Client: My target is the S1 motif domain of polyribonucleotide nucleotidyltransferase from Sphingopyxis alaskensis. The site spans several strands, their neighbouring loops and a little helix, and the binder is an antibody Fv.

Target: GKIYDGKVVNLVDFGAFVNFMGGKDGLVHVSEIRNERVEKVADVLSEGQDVKVKVLEIDPRGKVRLSMR

Starting design: VH: EVQLVESGGGLVQPGGSLRLSCAASGFTFSSSIMNWVRQAPGKGLEWVSWIISTGGSTYYADSVKGRFTISRDNAKNSLSLQMNSLRDEDTAVYYCARLPFSASSTKPEVWGQGTTVTVSS VL: DIQMTQSPSSVSASVGDRVTITCRASQGISSKLAWYQQKPGKAPKFLIYAASNLDSGVPSRFSGSGSGTDFTLTISSLQPEDFATYYCLQLQSEPLTFGGGTKVEIK

Folding the sequences together gives this model.
Amino acid sequence: GKIYDGKVVNLVDFGAFVNFMGGKDGLVHVSEIRNERVEKVADVLSEGQDVKVKVLEIDPRGKVRLSMR
Amino acid sequence: EVQLVESGGGLVQPGGSLRLSCAASGFTFSSSIMNWVRQAPGKGLEWVSWIISTGGSTYYADSVKGRFTISRDNAKNSLSLQMNSLRDEDTAVYYCARLPFSASSTKPEVWGQGTTVTVSS
Amino acid sequence: DIQMTQSPSSVSASVGDRVTITCRASQGISSKLAWYQQKPGKAPKFLIYAASNLDSGVPSRFSGSGSGTDFTLTISSLQPEDFATYYCLQLQSEPLTFGGGTKVEIK
């Protein structure tokens, strides 16, 4: 539930990779960018953009799912 | 000129290891997601792995997971693929590539010419 | 994983023929599909991104269409330099997956 400051690293067609906590990366899926439907990630996010994210889950290999909702 | 040049291919026995390298020039390597794609003789293209621009997230096809490690050195504009526990089915031409995500900048897609790995007794 | 089923696996055609190649995704991929051309011994050459947008320098006889699960590459009038193998690639999710390829051969 805690909210972190993050920075958009890369955009892909299904979401955005975000660096947060000074070195960790996670993925914000396109469905987790806004409460309303987002058709194209690049319409709402840019590489280098400062964002706020919360952690949804961390899988057993340490891969992190994030949300901006 | 945007260019990717692979190296490090060769003949290796099953169970052996090789390290492939890819030298990048003509674009901002440090902001690009980079990929390895392979093609076995007479077969189609198979995506192998990608790494995000920071190196912090990596992904692998199930066929290579646990045996291959993708890495990058942004100071040297280089991409690497460490291949361990090689099998006959890993025989292929290996390409490094920047692939055309529509969310990325308008930078053009680019592929190297490939490096050949032959795994044979 | 998203499977890309490409058909036909090969087609024999003459210069001037209209050639149509299809890819079907096992689940919806919106328009997140690219098309490639590959000649023997060469790296793949990028043709089309986002299902329908021609890359710079690609001849206008190439076109792409489709959305969701069904996609088509069309060559309106085949030229001698178009004999090659064509692949689709889905960019919706990892692992990225190619279709099996369509070899366009001279009749």

Consultant: The structures and binding effects here are predictions, so experiments might show something different. Binder residues carry VH or VL, and unprefixed residues are the target's. Numbering is sequential along each chain, and the baseline is the best design so far.

Client: What does VH F101N/S104T do?

Consultant: It gives a predicted gain and becomes the baseline. In CDR-H3, VH F101 rests against target V12, whereas the smaller, polar asparagine only grazes L11, V12 and D13. VH T104 newly brushes A42, and VH W50 loses F17. These contacts don't explain the gain.

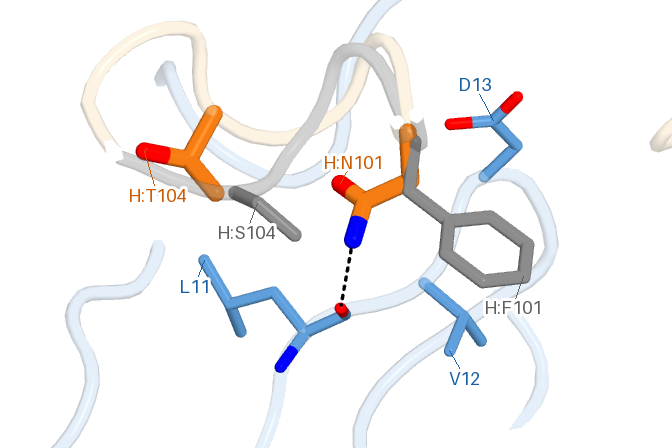
VH F101N/S104T near target L11, V12 and D13, with old side chains gray, new ones orange and target residues blue. Each close-up shows one of several predicted models, with close polar atoms joined by dashes; the text goes by what most predictions agree on, which may be fewer bonds.

Client: And VH I52Y with VL L91D?

Consultant: That is a large predicted loss, with no reliable bound structure. In the baseline, VH I52 of CDR-H2 lies against F17 and D25, while VL L91 skims D13 and F14. Tyrosine may be too bulky, or aspartate may repel D13.

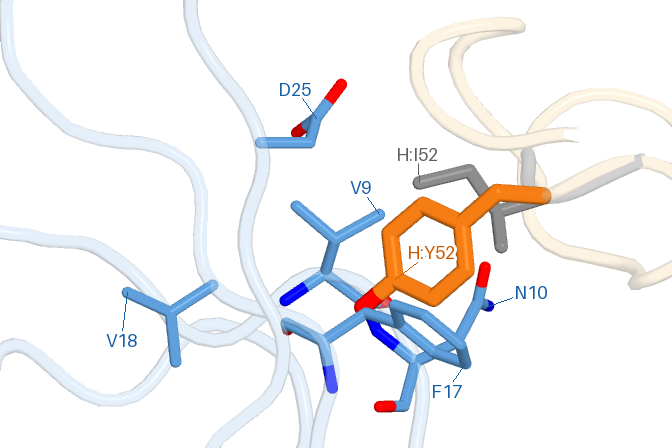
VH I52Y overlaid on the earlier pose, near target N10, F17 and D25.

Client: How about VH I33N/I52N/S102R?

Consultant: It scores far below the baseline, and its placement is uncertain. The isoleucines that cover N10, F17 and D25 turn polar, and a long arginine replaces the serine that hydrogen-bonds to D13. Any of these could be responsible.

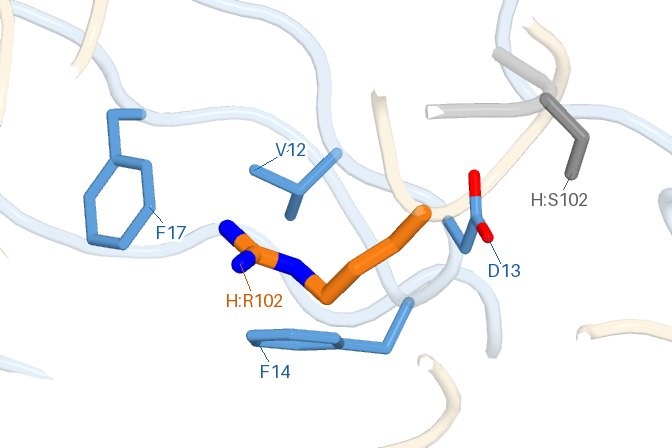
VH S102R overlaid on the earlier pose, near target V12, D13 and F14.

Client: What happens with VH G56Y/K107Y?

Consultant: Predicted binding is reduced. VH Y56 leans on G23 and D25, where glycine hardly reaches D25, but VH K107's salt bridge to E47 disappears. The added packing may not repay the lost charge pair.

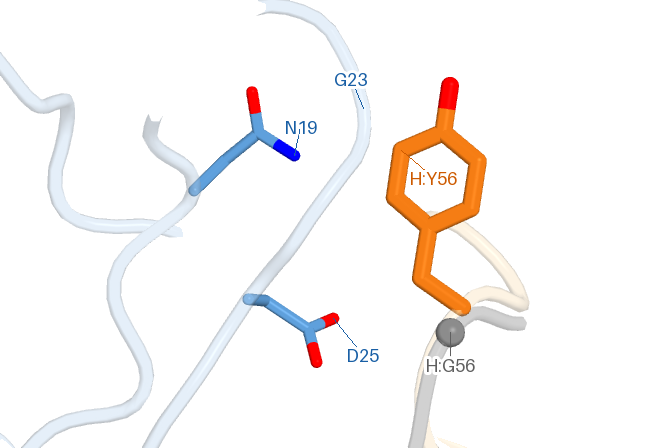
VH G56Y beside target N19, G23 and D25.

Client: And VH T54H/N101Q?

Consultant: This step is predicted to be harmful. Histidine keeps threonine's V9 contact and D25 hydrogen bond, VH Q101 makes a backbone bond with D13, and VH W50 regains F17. However, VH S57 loses F17, VH A103 loses L11, and VH S102's side chain lets go of D13. The larger residues may displace their neighbours.

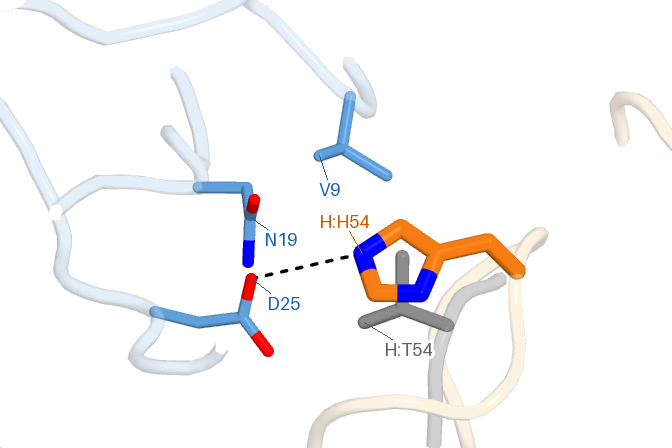
VH T54H beside target V9, N19 and D25.

Client: What about VH N101V/K107E?

Consultant: It is inferior by the score. Valine touches the target as lightly as asparagine, while the charge reversal removes the E47 salt bridge. VH S102 and VH A103 also lose their hydrogen bonds to D13. New ones, from VH A103 to L11 and VH T104 to E47, apparently don't compensate.

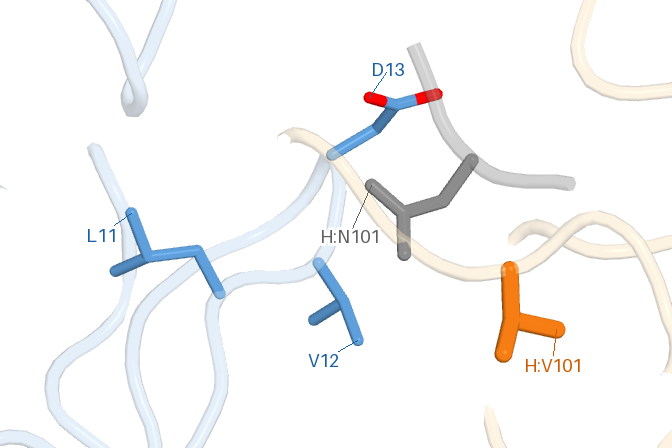
VH N101V beside target L11, V12 and D13.

Client: How does VH S31K/W50R/N101Y fare?

Consultant: Predicted binding is greatly reduced, and no dependable pose emerges. In the baseline, VH S31's backbone bonds to N10, VH N101 makes only light contact, and VH W50 covers V12 and F14. Putting a charge against that hydrophobic patch is a plausible cause, though it isn't tested alone.

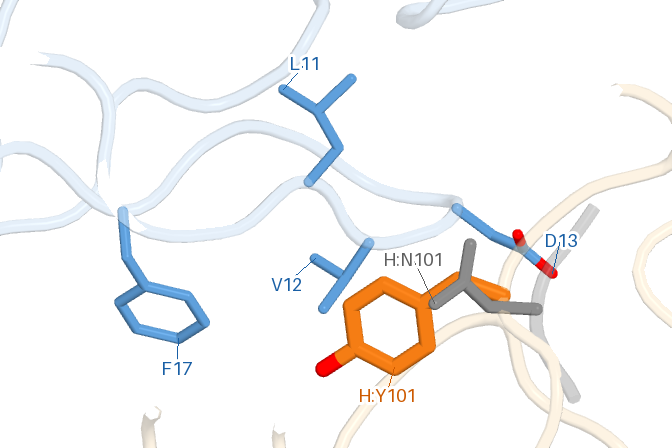
VH N101Y overlaid on the earlier pose, near target L11, V12 and D13.

Client: And VH A103S with VL Q92Y/P95S?

Consultant: Predicted binding is improved, so all three substitutions join the baseline. VH S103 gives up alanine's packing on L11 and V12 and its backbone bond to D13. In CDR-L3, VL Y92 just brushes F14, as glutamine does, and VL position 95 still has no lasting contact. Elsewhere, VL E94 gains a salt bridge to R61, VH K65 is no longer near that like charge, and VH W50 recovers F17. The benefit may therefore be indirect.

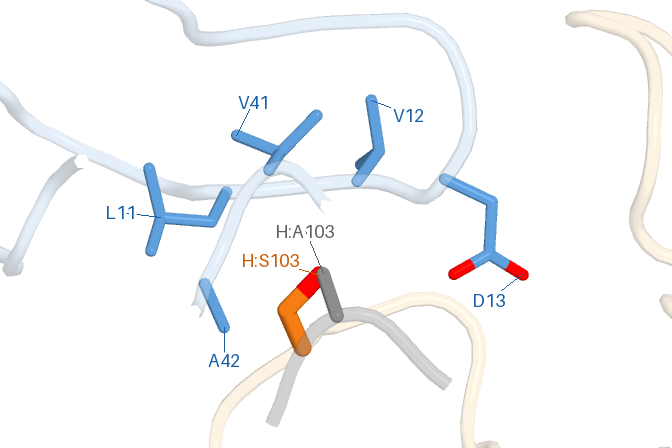
VH A103S among target L11, V12, D13, V41 and A42.

Client: What of VH Y59I with VL L91Y?

Consultant: The pair scores below the baseline. VH Y59's ring lies against F17 and K63, whereas isoleucine scarcely reaches K63. VL Y91, like leucine, only grazes D13. Backbone bonds to N10 and K63 and the E47 salt bridge also go, seemingly outweighing new CDR-H3 bonds to L11 and V12.

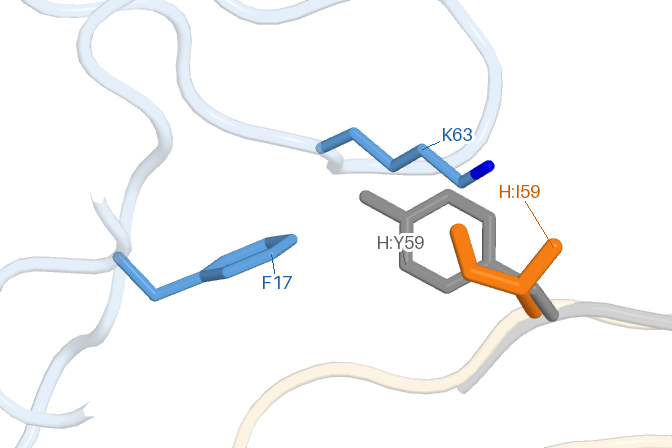
VH Y59I beside target F17 and K63.

Client: And VH I33L/N101R?

Consultant: Predicted binding is essentially unchanged, and the baseline stays. Leucine preserves isoleucine's packing on N10, as suits a conservative swap. Arginine settles against V12, with no evident net benefit.

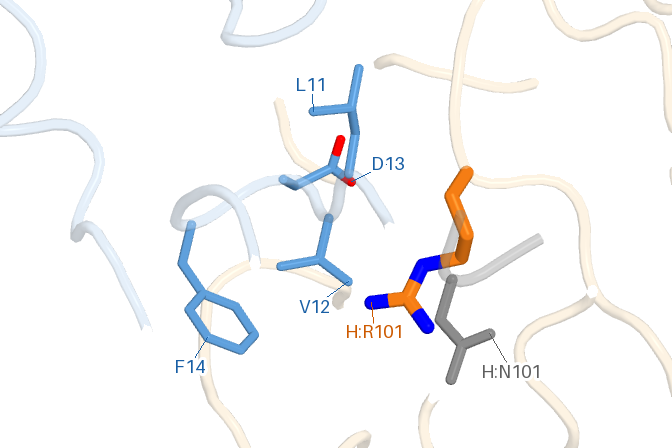
VH N101R near target L11, V12, D13 and F14.

Client: What does VH S53Q/S102M do?

Consultant: It brings a large predicted loss and no trustworthy complex. VH S53 hydrogen-bonds to N10 through both backbone and side chain, while VH S102 only skims L11 in this baseline. Glutamine may be too long for the N10 pairing, though methionine could also disturb CDR-H3.

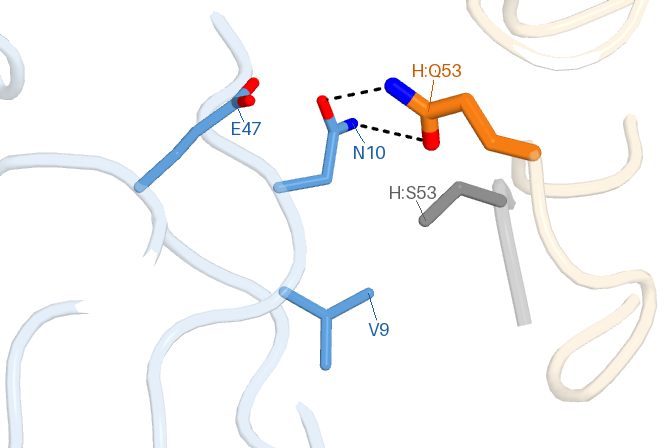
VH S53Q near target V9, N10 and E47.

Client: How about VH S103A with VL K32Y/E94A?

Consultant: That is predicted to be harmful. VH A103 sits more closely against D13, and VL Y32 keeps lysine's D13 contact but lacks its complementary charge. VL A94 still meets F14, but the R61 salt bridge is gone and VH K65 is again near R61. Poorer charge matching may be the cause.

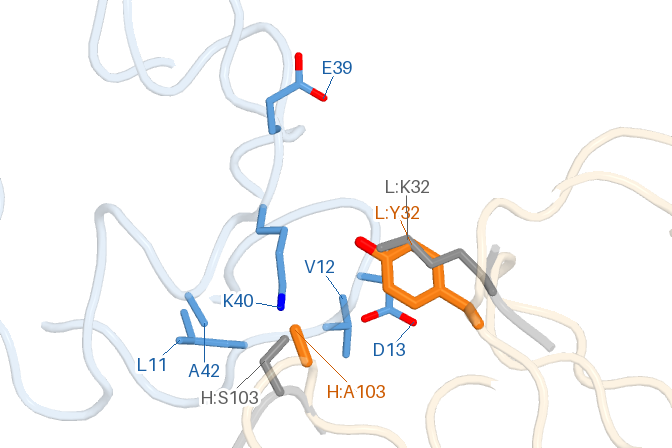
VH S103A and VL K32Y near target L11, V12, D13 and E39.

Client: And VH T54S/S103A with VL E94A?

Consultant: It scores about level, so the baseline stands. VH S54 keeps the D25 hydrogen bond but loses V9, while VH A103 nestles against L11 and V12. Salt bridges to R61 and E47 go, and VL K32 forms one with D13. Two substitutions are shared with the previous step, which points to VL K32Y as a liability there, unless VH T54S compensates here.

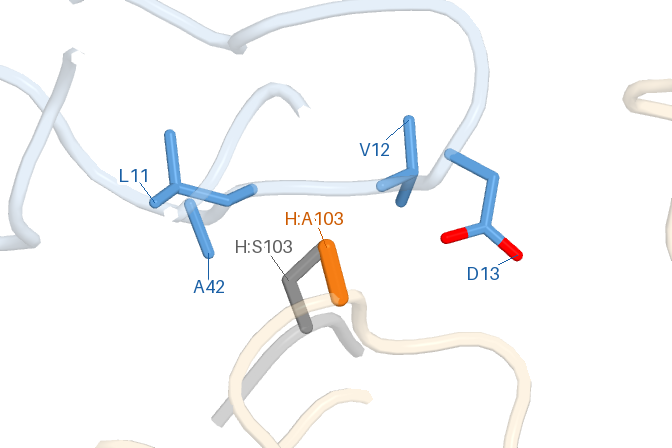
VH S103A near target L11, V12, D13 and A42.

Client: What happens with VH S31N/T54L/S103N?

Consultant: It is superior by the score and becomes the baseline. Where serine barely reaches D13, VH N103 fits against L11 and A42 and hydrogen-bonds to D13 and the backbones of V12, V41 and A42. An amide both donates and accepts hydrogen bonds, which suits exposed backbone. VH L54 trades threonine's D25 bond for contact with N19 while keeping V9, and VH N31 retains the backbone bond to N10. The network around VH N103 looks important, but no variant isolates it.

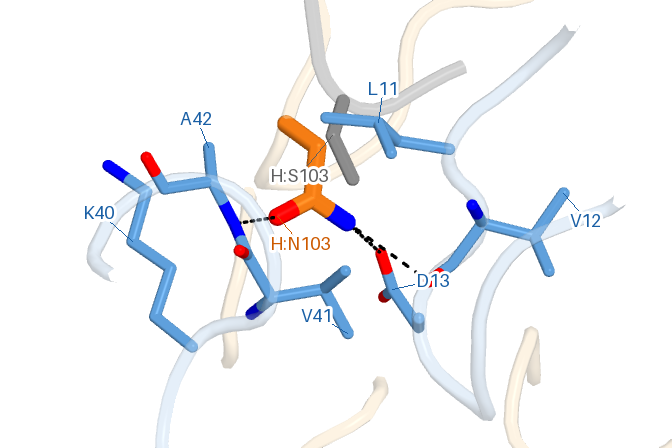
VH S103N among target L11, V12, D13, V41 and A42.

Client: And VH I33T/S53A/N103H?

Consultant: Predicted binding is sharply reduced, leaving the pose unresolved. Threonine offers N10 less packing surface, alanine removes a hydroxyl that bonds to N10, and histidine's ring probably cannot reproduce the amide's network. Their separate costs are unknown.

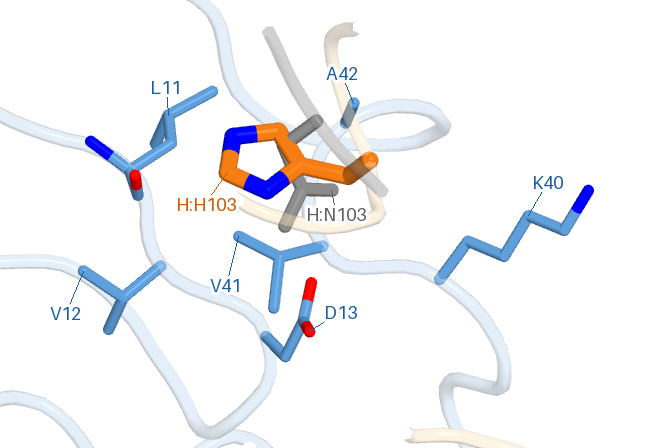
VH N103H among target L11, V12, D13, V41 and A42.

Client: Which design comes out best?

Consultant: The one carrying VH S31N/T54L/F101N/A103N/S104T and VL Q92Y/P95S relative to the start. It scores far above the starting design, with a confidently predicted interface.

Final design: VH: EVQLVESGGGLVQPGGSLRLSCAASGFTFSNSIMNWVRQAPGKGLEWVSWIISLGGSTYYADSVKGRFTISRDNAKNSLSLQMNSLRDEDTAVYYCARLPNSNTSTKPEVWGQGTTVTVSS VL: DIQMTQSPSSVSASVGDRVTITCRASQGISSKLAWYQQKPGKAPKFLIYAASNLDSGVPSRFSGSGSGTDFTLTISSLQPEDFATYYCLQLYSESLTFGGGTKVEIK

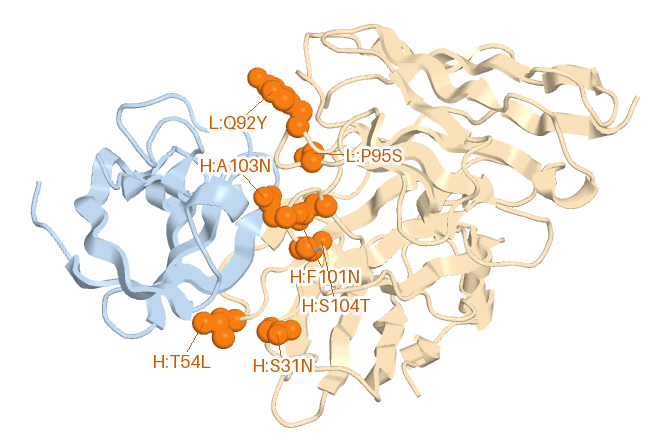
The final complex, with the target pale blue, the binder pale orange and side chains that differ from the start as orange spheres.

Client: So what does this target want from a binder?

Consultant: The predictions favor hydrophobic cover for V12, F14 and F17, supplied by aromatic VH W50 and VH Y59 and aliphatic VH I52. At N10, they favor a small hydroxyl at VH 53 and isoleucine or leucine at VH 33. The best design adds an amide at VH 103 for the backbone around V12 and A42, and leucine at VH 54 against V9.

Complementary charges complete the interface: VH K107 with E47, VL K32 near D13 and VL E94 with R61, although one level-scoring variant exchanges salt bridges. VH 101 appears more tolerant. Since every step combines substitutions, the cautions are inferences: avoid charge at VH 50, bulky or polar replacements at VH 52, losing the serine at VH 53, and removing the lysines that face the target's acidic residues.